An isoleucine lay exposed on a strand of the target, a bacterial pseudouridine synthase. With a nearby tyrosine and leucine it formed a small hydrophobic patch bordered by glutamates, and against this surface sat a helical minibinder of 92 residues.

Target sequence: MEIKILYEDENLIAVNKPEGIAAIPENDKTVASLYNLLSEKYSKKIYIVHRLDKEVSGVMLFAFNGETHRELSLLFESRNVHKTYKALVIGKPEYEEGIINNPLRQFGSGRMGVDEKKGKPSETYYEVLNYYDVHTLVKLNPLTGRRHQLRVHMYSIGCPIAGDLKYGNREIQKKYPRLMLHAESISFEYGGRTFKLRAEAPDSFSQVLENINDNFIL

Starting binder sequence: DDGELVAELLNNPAMKKYFLAFLDFVIEQAAYDEETAHKNFRKFLIEVVKDFHKNYKKFSEEDRKLFRGLMRFMIEFFGSLWRIARRALEAQ

Co-folded model of the target and the binder:
Amino acid sequence: MEIKILYEDENLIAVNKPEGIAAIPENDKTVASLYNLLSEKYSKKIYIVHRLDKEVSGVMLFAFNGETHRELSLLFESRNVHKTYKALVIGKPEYEEGIINNPLRQFGSGRMGVDEKKGKPSETYYEVLNYYDVHTLVKLNPLTGRRHQLRVHMYSIGCPIAGDLKYGNREIQKKYPRLMLHAESISFEYGGRTFKLRAEAPDSFSQVLENINDNFIL
Amino acid sequence: DDGELVAELLNNPAMKKYFLAFLDFVIEQAAYDEETAHKNFRKFLIEVVKDFHKNYKKFSEEDRKLFRGLMRFMIEFFGSLWRIARRALEAQ
């Protein structure tokens, strides 16, 4: 498998993660992860600083040394990393932009969900990029980093991300070829520089947009 | 271009009001630690969006486009502007 590299220097690497590959090692150690593939490619220790869901494509960072790992981890923890996602959702948000602020927690089943009393603070900004007949293309900026946050938040306003087999109507969702969520860009300041790194949406994402734009199908 | 966006915001009375409120907010947050400032910023964003939606139909399409630009600007630059304001406060 070829891993697309977006940026690389002595301290950090940014890659375009394919959808369907786990970012970090799973319980089954025989299943390759992005971490494992990069570790083999560079023959040195790499450090995980953040993660994307297995089903999500797009920009992901790793560090090549402990100092960079520590500094980037602090940026993520302090909310000084700005992430932009592109998503196709089923339905139409009420407004062309908004903030979804329902607190989220993990339930016993392993699902993430809204819990106004026990959930952790969670905020997502969305903005409409384009309307299709029964779909909407949106830009998403997570302002917090909860597990499945974008998926649960869009689901919570009645506009589940297309292809989400966990959050939405399974009979409808299974007709999409992938989760329609892509981590399009990431920006942050590190070492006196401004990093702005962008991953183009893969053909698997673009093909779905082409198909719905023709008013054909799911 | 951020510079063109700021110029457009300053020349639109409704959006100028939001932009100046944001700058005042950043200065106020310099008195708090970074974690608290970011928590307060997220609350500030929620209040700005609520206010905008309260009068949504009164805004033109151009106003709404500028508002989305303002939202992107605030989200992207709050942290760096806070750090600038923080350093200025500490130098006193």

All structures and effects described here were computed, and none was confirmed by experiment.

The binder met the site with its third and fourth helices. Its Ile46, Val49, Met71 and Ile75 covered the patch of Ile99, Tyr125 and Leu143, while polar side chains reached the target's Glu96, Glu97, Glu123 and Glu127 and the stretch from Ser78 to Asn80. Each mutant was made from, and compared with, the working design, meaning the best sequence up to that point.

## Position 84

Changing isoleucine 84 to arginine left predicted binding about the same. Neither side chain made a lasting contact with the target from this spot on helix 4, which probably explains why so different a residue was tolerated. The starting sequence remained the working design.

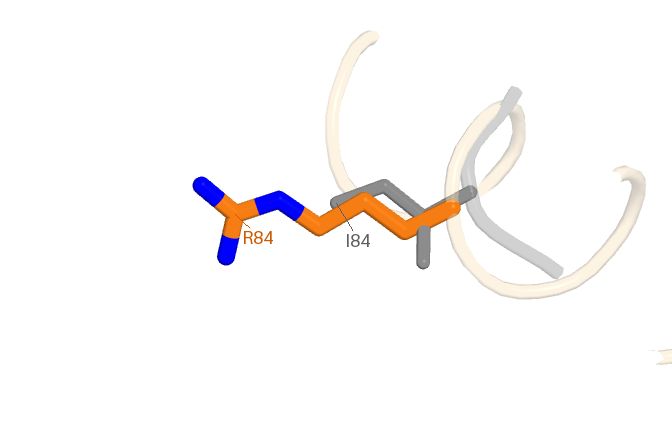
Isoleucine 84 to arginine, with no target residue near enough to draw; close-ups show the old side chain in gray, the new in orange and any target residues in blue. Each close-up shows one of several predicted models, with close polar atoms joined by dashes; only those that persist from model to model count as bonds in the text.

## Serine 34 and glutamate 42

Glutamate 34 to serine, with arginine 42 to glutamate, was predicted to impair binding severely. On helix 3, Glu34 had hydrogen-bonded to the target's Asn80, which the shorter serine only grazed. Arg42 had lain against the target's Glu123, Leu143 and Thr144, forming a salt bridge to Glu123 despite the nearby positive charge of Arg79. Glu42 paired with Arg79 instead, but gave up the old packing and put a negative charge near Glu123. The new salt bridge apparently could not offset the combined losses.

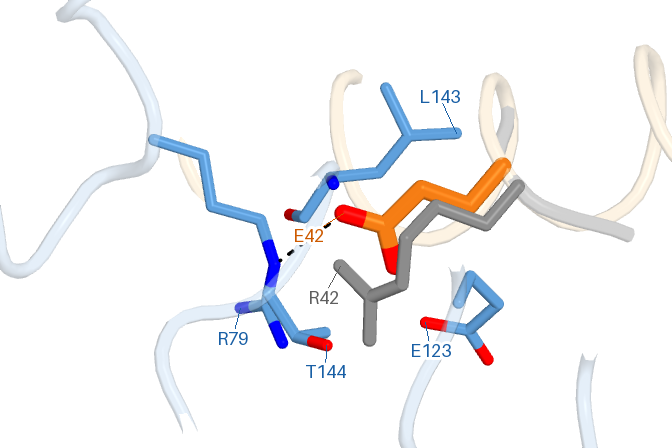
Arginine 42 to glutamate, with the target's Arg79, Glu123, Leu143 and Thr144.

## Leucine 34 and alanine 42

Glutamate 34 to leucine and arginine 42 to alanine together greatly impaired predicted binding. The mutant could not be placed reliably on the target, so its contacts were unknown. A leucine side chain cannot hydrogen-bond to the target's Asn80, and alanine has neither the reach nor the charge to engage Glu123, so either loss may have contributed.

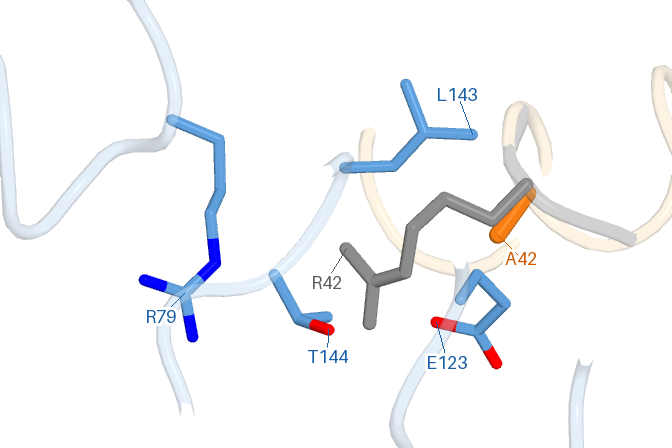
Arginine 42 to alanine, overlaid on the earlier design's pose, with the target's Arg79, Glu123, Leu143 and Thr144.

## Position 72

The single substitution of arginine 72 to tyrosine was predicted to impair binding sharply. From helix 4, Arg72 had formed a salt bridge with the target's Glu127, close to Lys139. Tyrosine found no steady partner, and farther away the binder's His38 stopped resting on the target's Arg79. The pairing with Glu127 seems to have been worth much more than any repulsion from Lys139, and the arginine stayed.

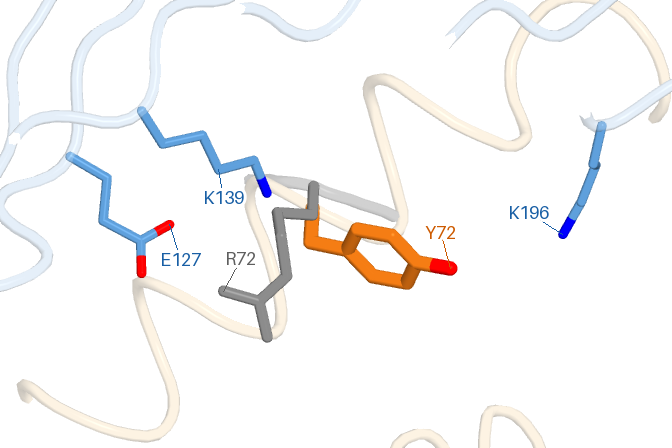
Arginine 72 to tyrosine, with the target's Glu127, Lys139 and Lys196.

## Positions 61 and 68

A mutant combining glutamate 61 to aspartate with arginine 68 to histidine showed heavily impaired binding in the prediction. Arg68, on helix 4, had made salt bridges to the target's Glu96 and Glu97. Histidine still lay against these and Glu127 and hydrogen-bonded to Glu97, but the salt bridges were gone. Asp61 merely withdrew from the like-charged Glu96. Putting a mostly neutral ring among glutamates was the likelier cause, though this pair alone could not establish that.

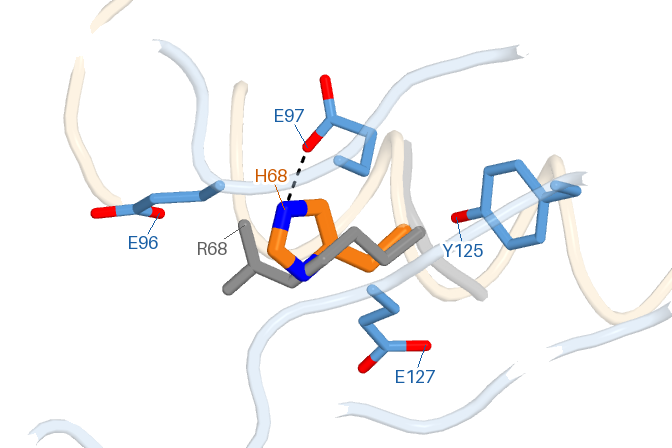
Arginine 68 to histidine, with the target's Glu96, Glu97, Tyr125 and Glu127.

## Positions 49 and 83

Valine 49 to leucine, paired with arginine 83 to glutamate, was predicted to impair binding greatly. No dependable bound arrangement emerged. Val49 had sat on the target's Ile99, while Arg83 had hydrogen-bonded to Asn80 and formed a salt bridge with Glu189. Leucine may have crowded the patch, or the reversed charge may have repelled Glu189, and the two effects could not be separated.

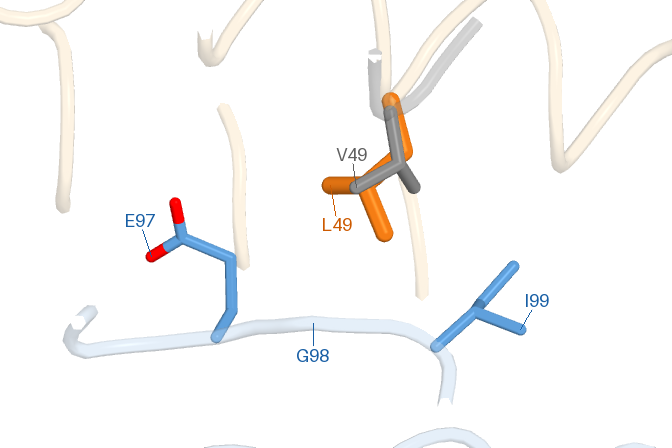
Valine 49 to leucine, with the target's Glu97, Gly98 and Ile99.

## Position 79

With glycine 79 to serine, predicted binding was essentially unchanged. The glycine on helix 4 had only brushed the target's Asn80, whereas serine hydrogen-bonded to it. Meanwhile the binder's Met71 lost its contact with the target's Ile99. Gain and loss may have cancelled, and the serine was not kept.

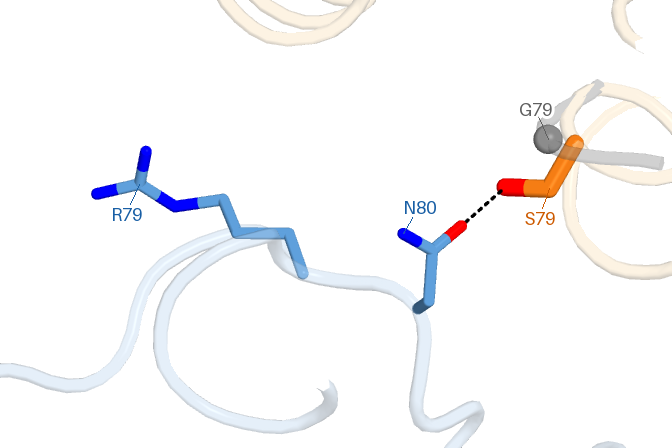
Glycine 79 to serine, with the target's Arg79 and Asn80.

## Positions 42 and 46

Arginine 42 to phenylalanine plus isoleucine 46 to tyrosine was predicted to impair binding. Phe42 lay against the target's Arg79, Glu123 and Leu143, but lacked the salt bridge and no longer reached Thr144. Tyr46 covered the target's Ile99 and Asn101, as isoleucine had, so its bulk brought no new partner. Each replacement of Arg42 had removed the charge that complemented Glu123, which suggested that this pairing mattered, although a second substitution was always present.

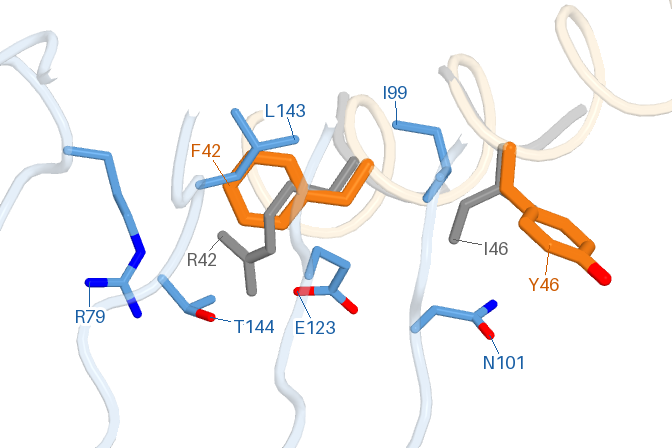
Arginine 42 to phenylalanine and isoleucine 46 to tyrosine, with the target's Arg79, Ile99, Asn101, Glu123, Leu143 and Thr144.

## Positions 52 and 56

Phenylalanine 52 to histidine, with tyrosine 56 to arginine, was predicted to improve binding. Tyr56, on helix 3, had leaned on the target's Tyr95 and hydrogen-bonded to Glu96. Arginine kept the contact with Tyr95 and made a salt bridge to Glu96, its long chain and charged tip suiting an aromatic ring beside an acid. Position 52 only skimmed the target's Glu97 before and after, and the binder's Met71 came away from Ile99. The salt bridge was the most plausible source of the gain, but neither substitution was tested alone. Both entered the working design.

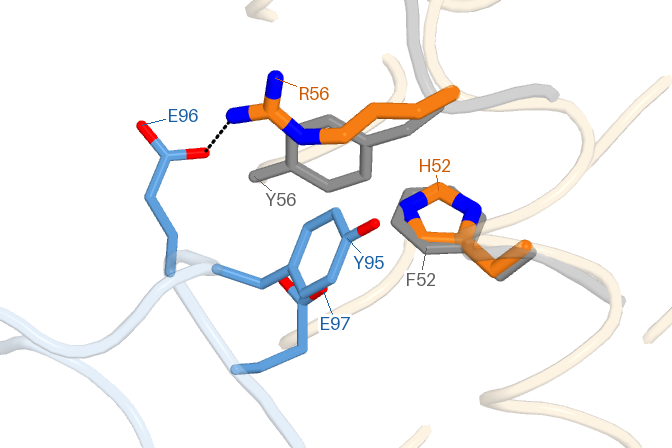
Tyrosine 56 to arginine and phenylalanine 52 to histidine, with the target's Tyr95, Glu96 and Glu97.

## Position 61

On its own, glutamate 61 to aspartate made no appreciable difference to predicted binding. The shorter side chain drew its charge away from the target's Glu96 and formed no steady contact. It was not retained, but its mildness pointed to histidine 68 as the cause of the earlier large loss, with the caveat that the working design had since changed.

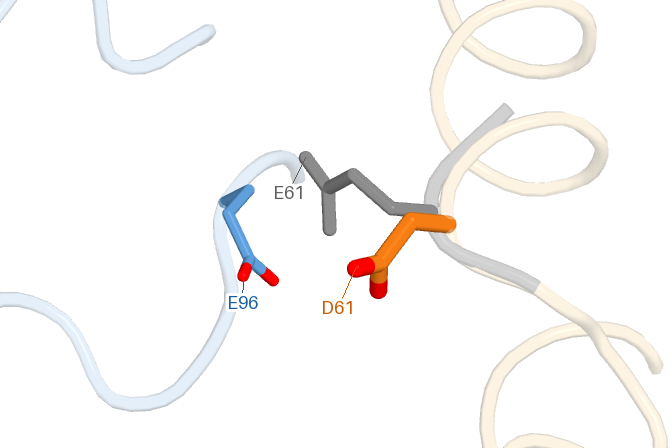
Glutamate 61 to aspartate, with the target's Glu96.

## Position 53

Changing histidine 53 to lysine strongly impaired predicted binding. His53, on helix 3, had touched the target's Tyr95 and hydrogen-bonded to both the backbone and the side chain of Glu97. Lysine kept only the contact with Tyr95. Positive charge alone was evidently not enough beside this acidic stretch, probably because the rigid ring placed its nitrogens in a way that a flexible amine could not copy.

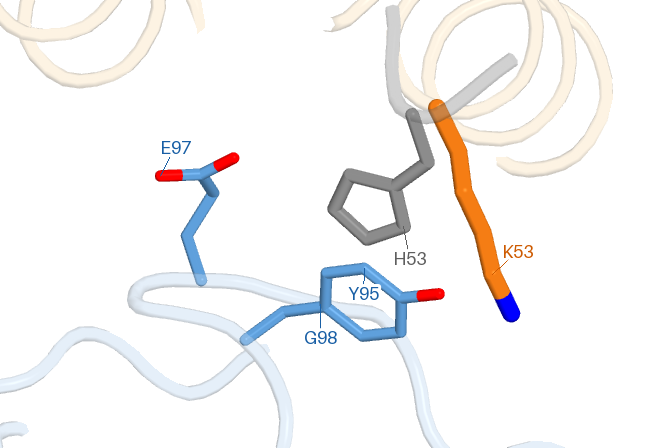
Histidine 53 to lysine, with the target's Tyr95, Glu97 and Gly98.

## Position 31

Alanine 31 to proline was predicted to improve binding, and it joined the working design. Neither residue had a steady contact with the target from this loop, although elsewhere the binder's Glu61 no longer sat near the target's Glu96. The contacts did not readily explain the gain. Proline restricts the backbone and may have steadied the loop leading into helix 3.

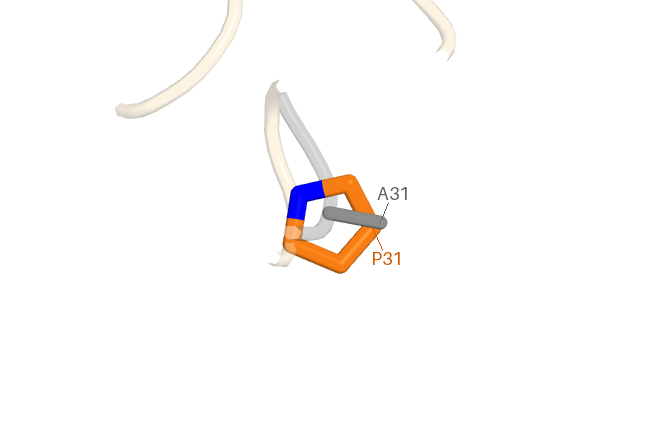
Alanine 31 to proline, with no target residue close enough to show.

## Positions 38 and 65

Together, histidine 38 to glutamine and lysine 65 to alanine impaired predicted binding. His38, on helix 3, had rested on the target's Arg79 and hydrogen-bonded to the backbone of Ser78, and glutamine kept only the Arg79 contact. Position 65, on helix 4, had no regular target partner in either form. The missing hydrogen bond was one possible cause, and the removal of a positive charge from a binder facing an acidic site was another.

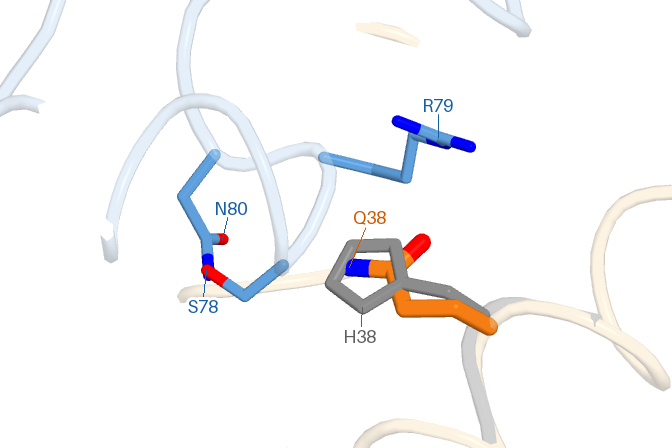
Histidine 38 to glutamine, with the target's Ser78, Arg79 and Asn80.

## Positions 5 and 38

When leucine 5 to valine accompanied histidine 38 to glutamine, predicted binding held about level. Position 5, on helix 1, engaged the target neither before nor after. Gln38 only grazed the target's Ser78, Arg79 and Asn80, so the histidine's contacts appeared dispensable, unless the valine compensated indirectly. The working design stayed as it was.

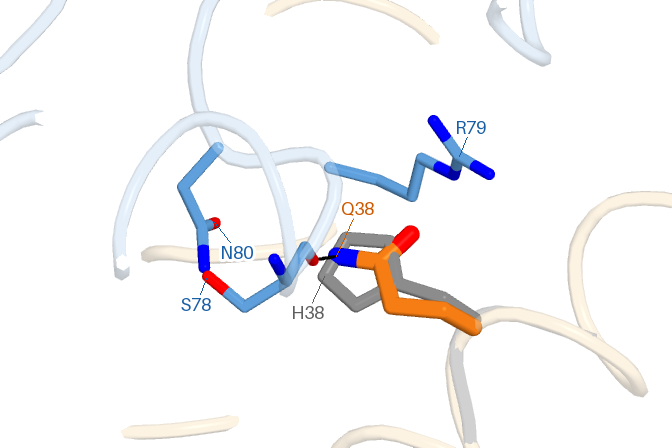
Histidine 38 to glutamine, beside the target's Ser78, Arg79 and Asn80.

## Position 47

Glutamate 47 to alanine was predicted to impair binding. Neither residue held a contact with the target, so the interface offered no explanation. The glutamate may have supported helix 3 through interactions within the binder.

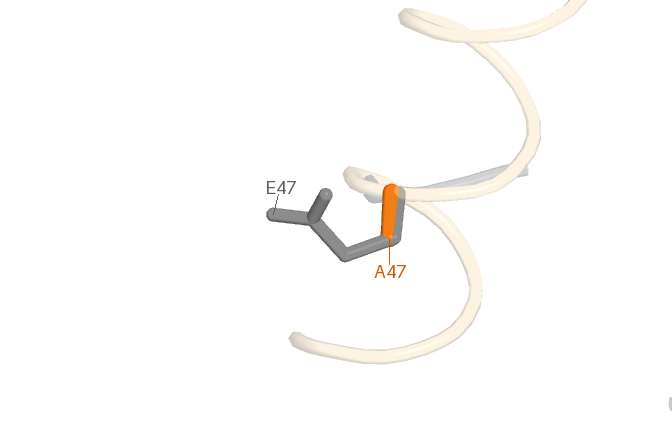
Glutamate 47 to alanine, with no target residue within drawing range.

## Position 15

Changing methionine 15 to leucine impaired predicted binding as well. This helix 2 position had no steady target partner with either side chain, leaving the result unexplained by contacts. A branched leucine might have fitted the binder's own packing less well than the flexible methionine.

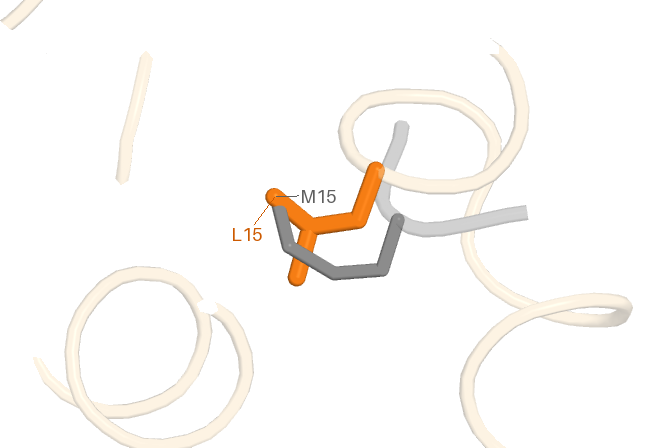
Methionine 15 to leucine, with no target residue near enough to appear.

## Positions 38 and 87

Histidine 38 to glutamine, this time with arginine 87 to alanine, was predicted to impair binding. Here Gln38 preserved both the hydrogen bond to the target's Ser78 backbone and the contact with Arg79, while position 87 on helix 4 had no lasting contact either way. Glutamine had thus lost these contacts in a neutral mutant and kept them in an impaired one, so they did not track the outcome. Both impaired glutamine mutants also lost a positive charge from helix 4, a possible common cause that was never isolated.

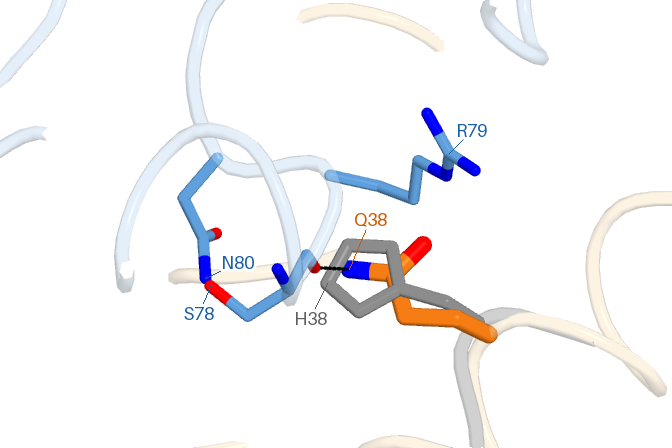
Histidine 38 to glutamine, shown with the target's Ser78, Arg79 and Asn80.

## What the target asked of a binder

The best design overall carried alanine 31 to proline, phenylalanine 52 to histidine and tyrosine 56 to arginine. It was predicted to bind better than the start, with a confidently modelled interface in which Arg56 formed salt bridges to the target's Glu96 and Glu97.

Final binder sequence: DDGELVAELLNNPAMKKYFLAFLDFVIEQAPYDEETAHKNFRKFLIEVVKDHHKNRKKFSEEDRKLFRGLMRFMIEFFGSLWRIARRALEAQ

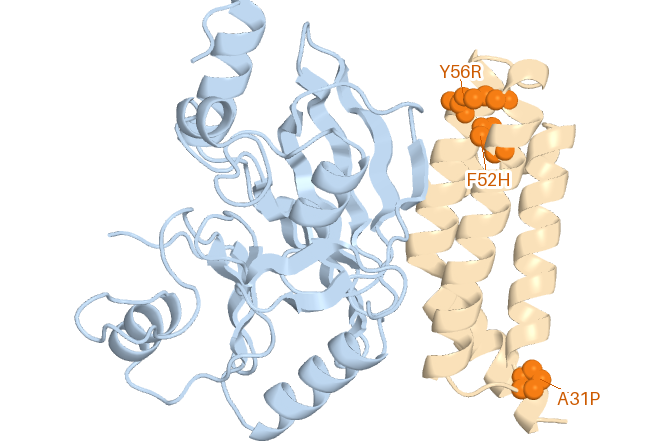
The final complex, with the target in pale blue, the binder in pale orange and the side chains that differ from the start as orange spheres.

The predictions favored a hydrophobic center flanked by well-placed arginines. The binder's Ile46, Val49, Met71 and Ile75 covered the target's Ile99, Tyr125 and Leu143, and larger residues at 46 or 49, tried only in pairs, brought no benefit. Around them, the binder's Arg56 and Arg68 served the target's Glu96 and Glu97 stretch, Arg72 met Glu127, and Arg42 met Glu123. Single substitutions made the clearest case for arginine at 72 and for a hydrogen-bonding histidine at 53. The binder's Glu34 and Arg83 held the target's Asn80, and its Glu76 paired with Lys196, though their separate worth was untested. Away from the interface, the predictions preferred Pro31, Met15 and Glu47.

They argued against trading the interface arginines for neutral or acidic residues, against giving up precise hydrogen bonds merely to add charge, and against assuming that a position without target contacts was free to change.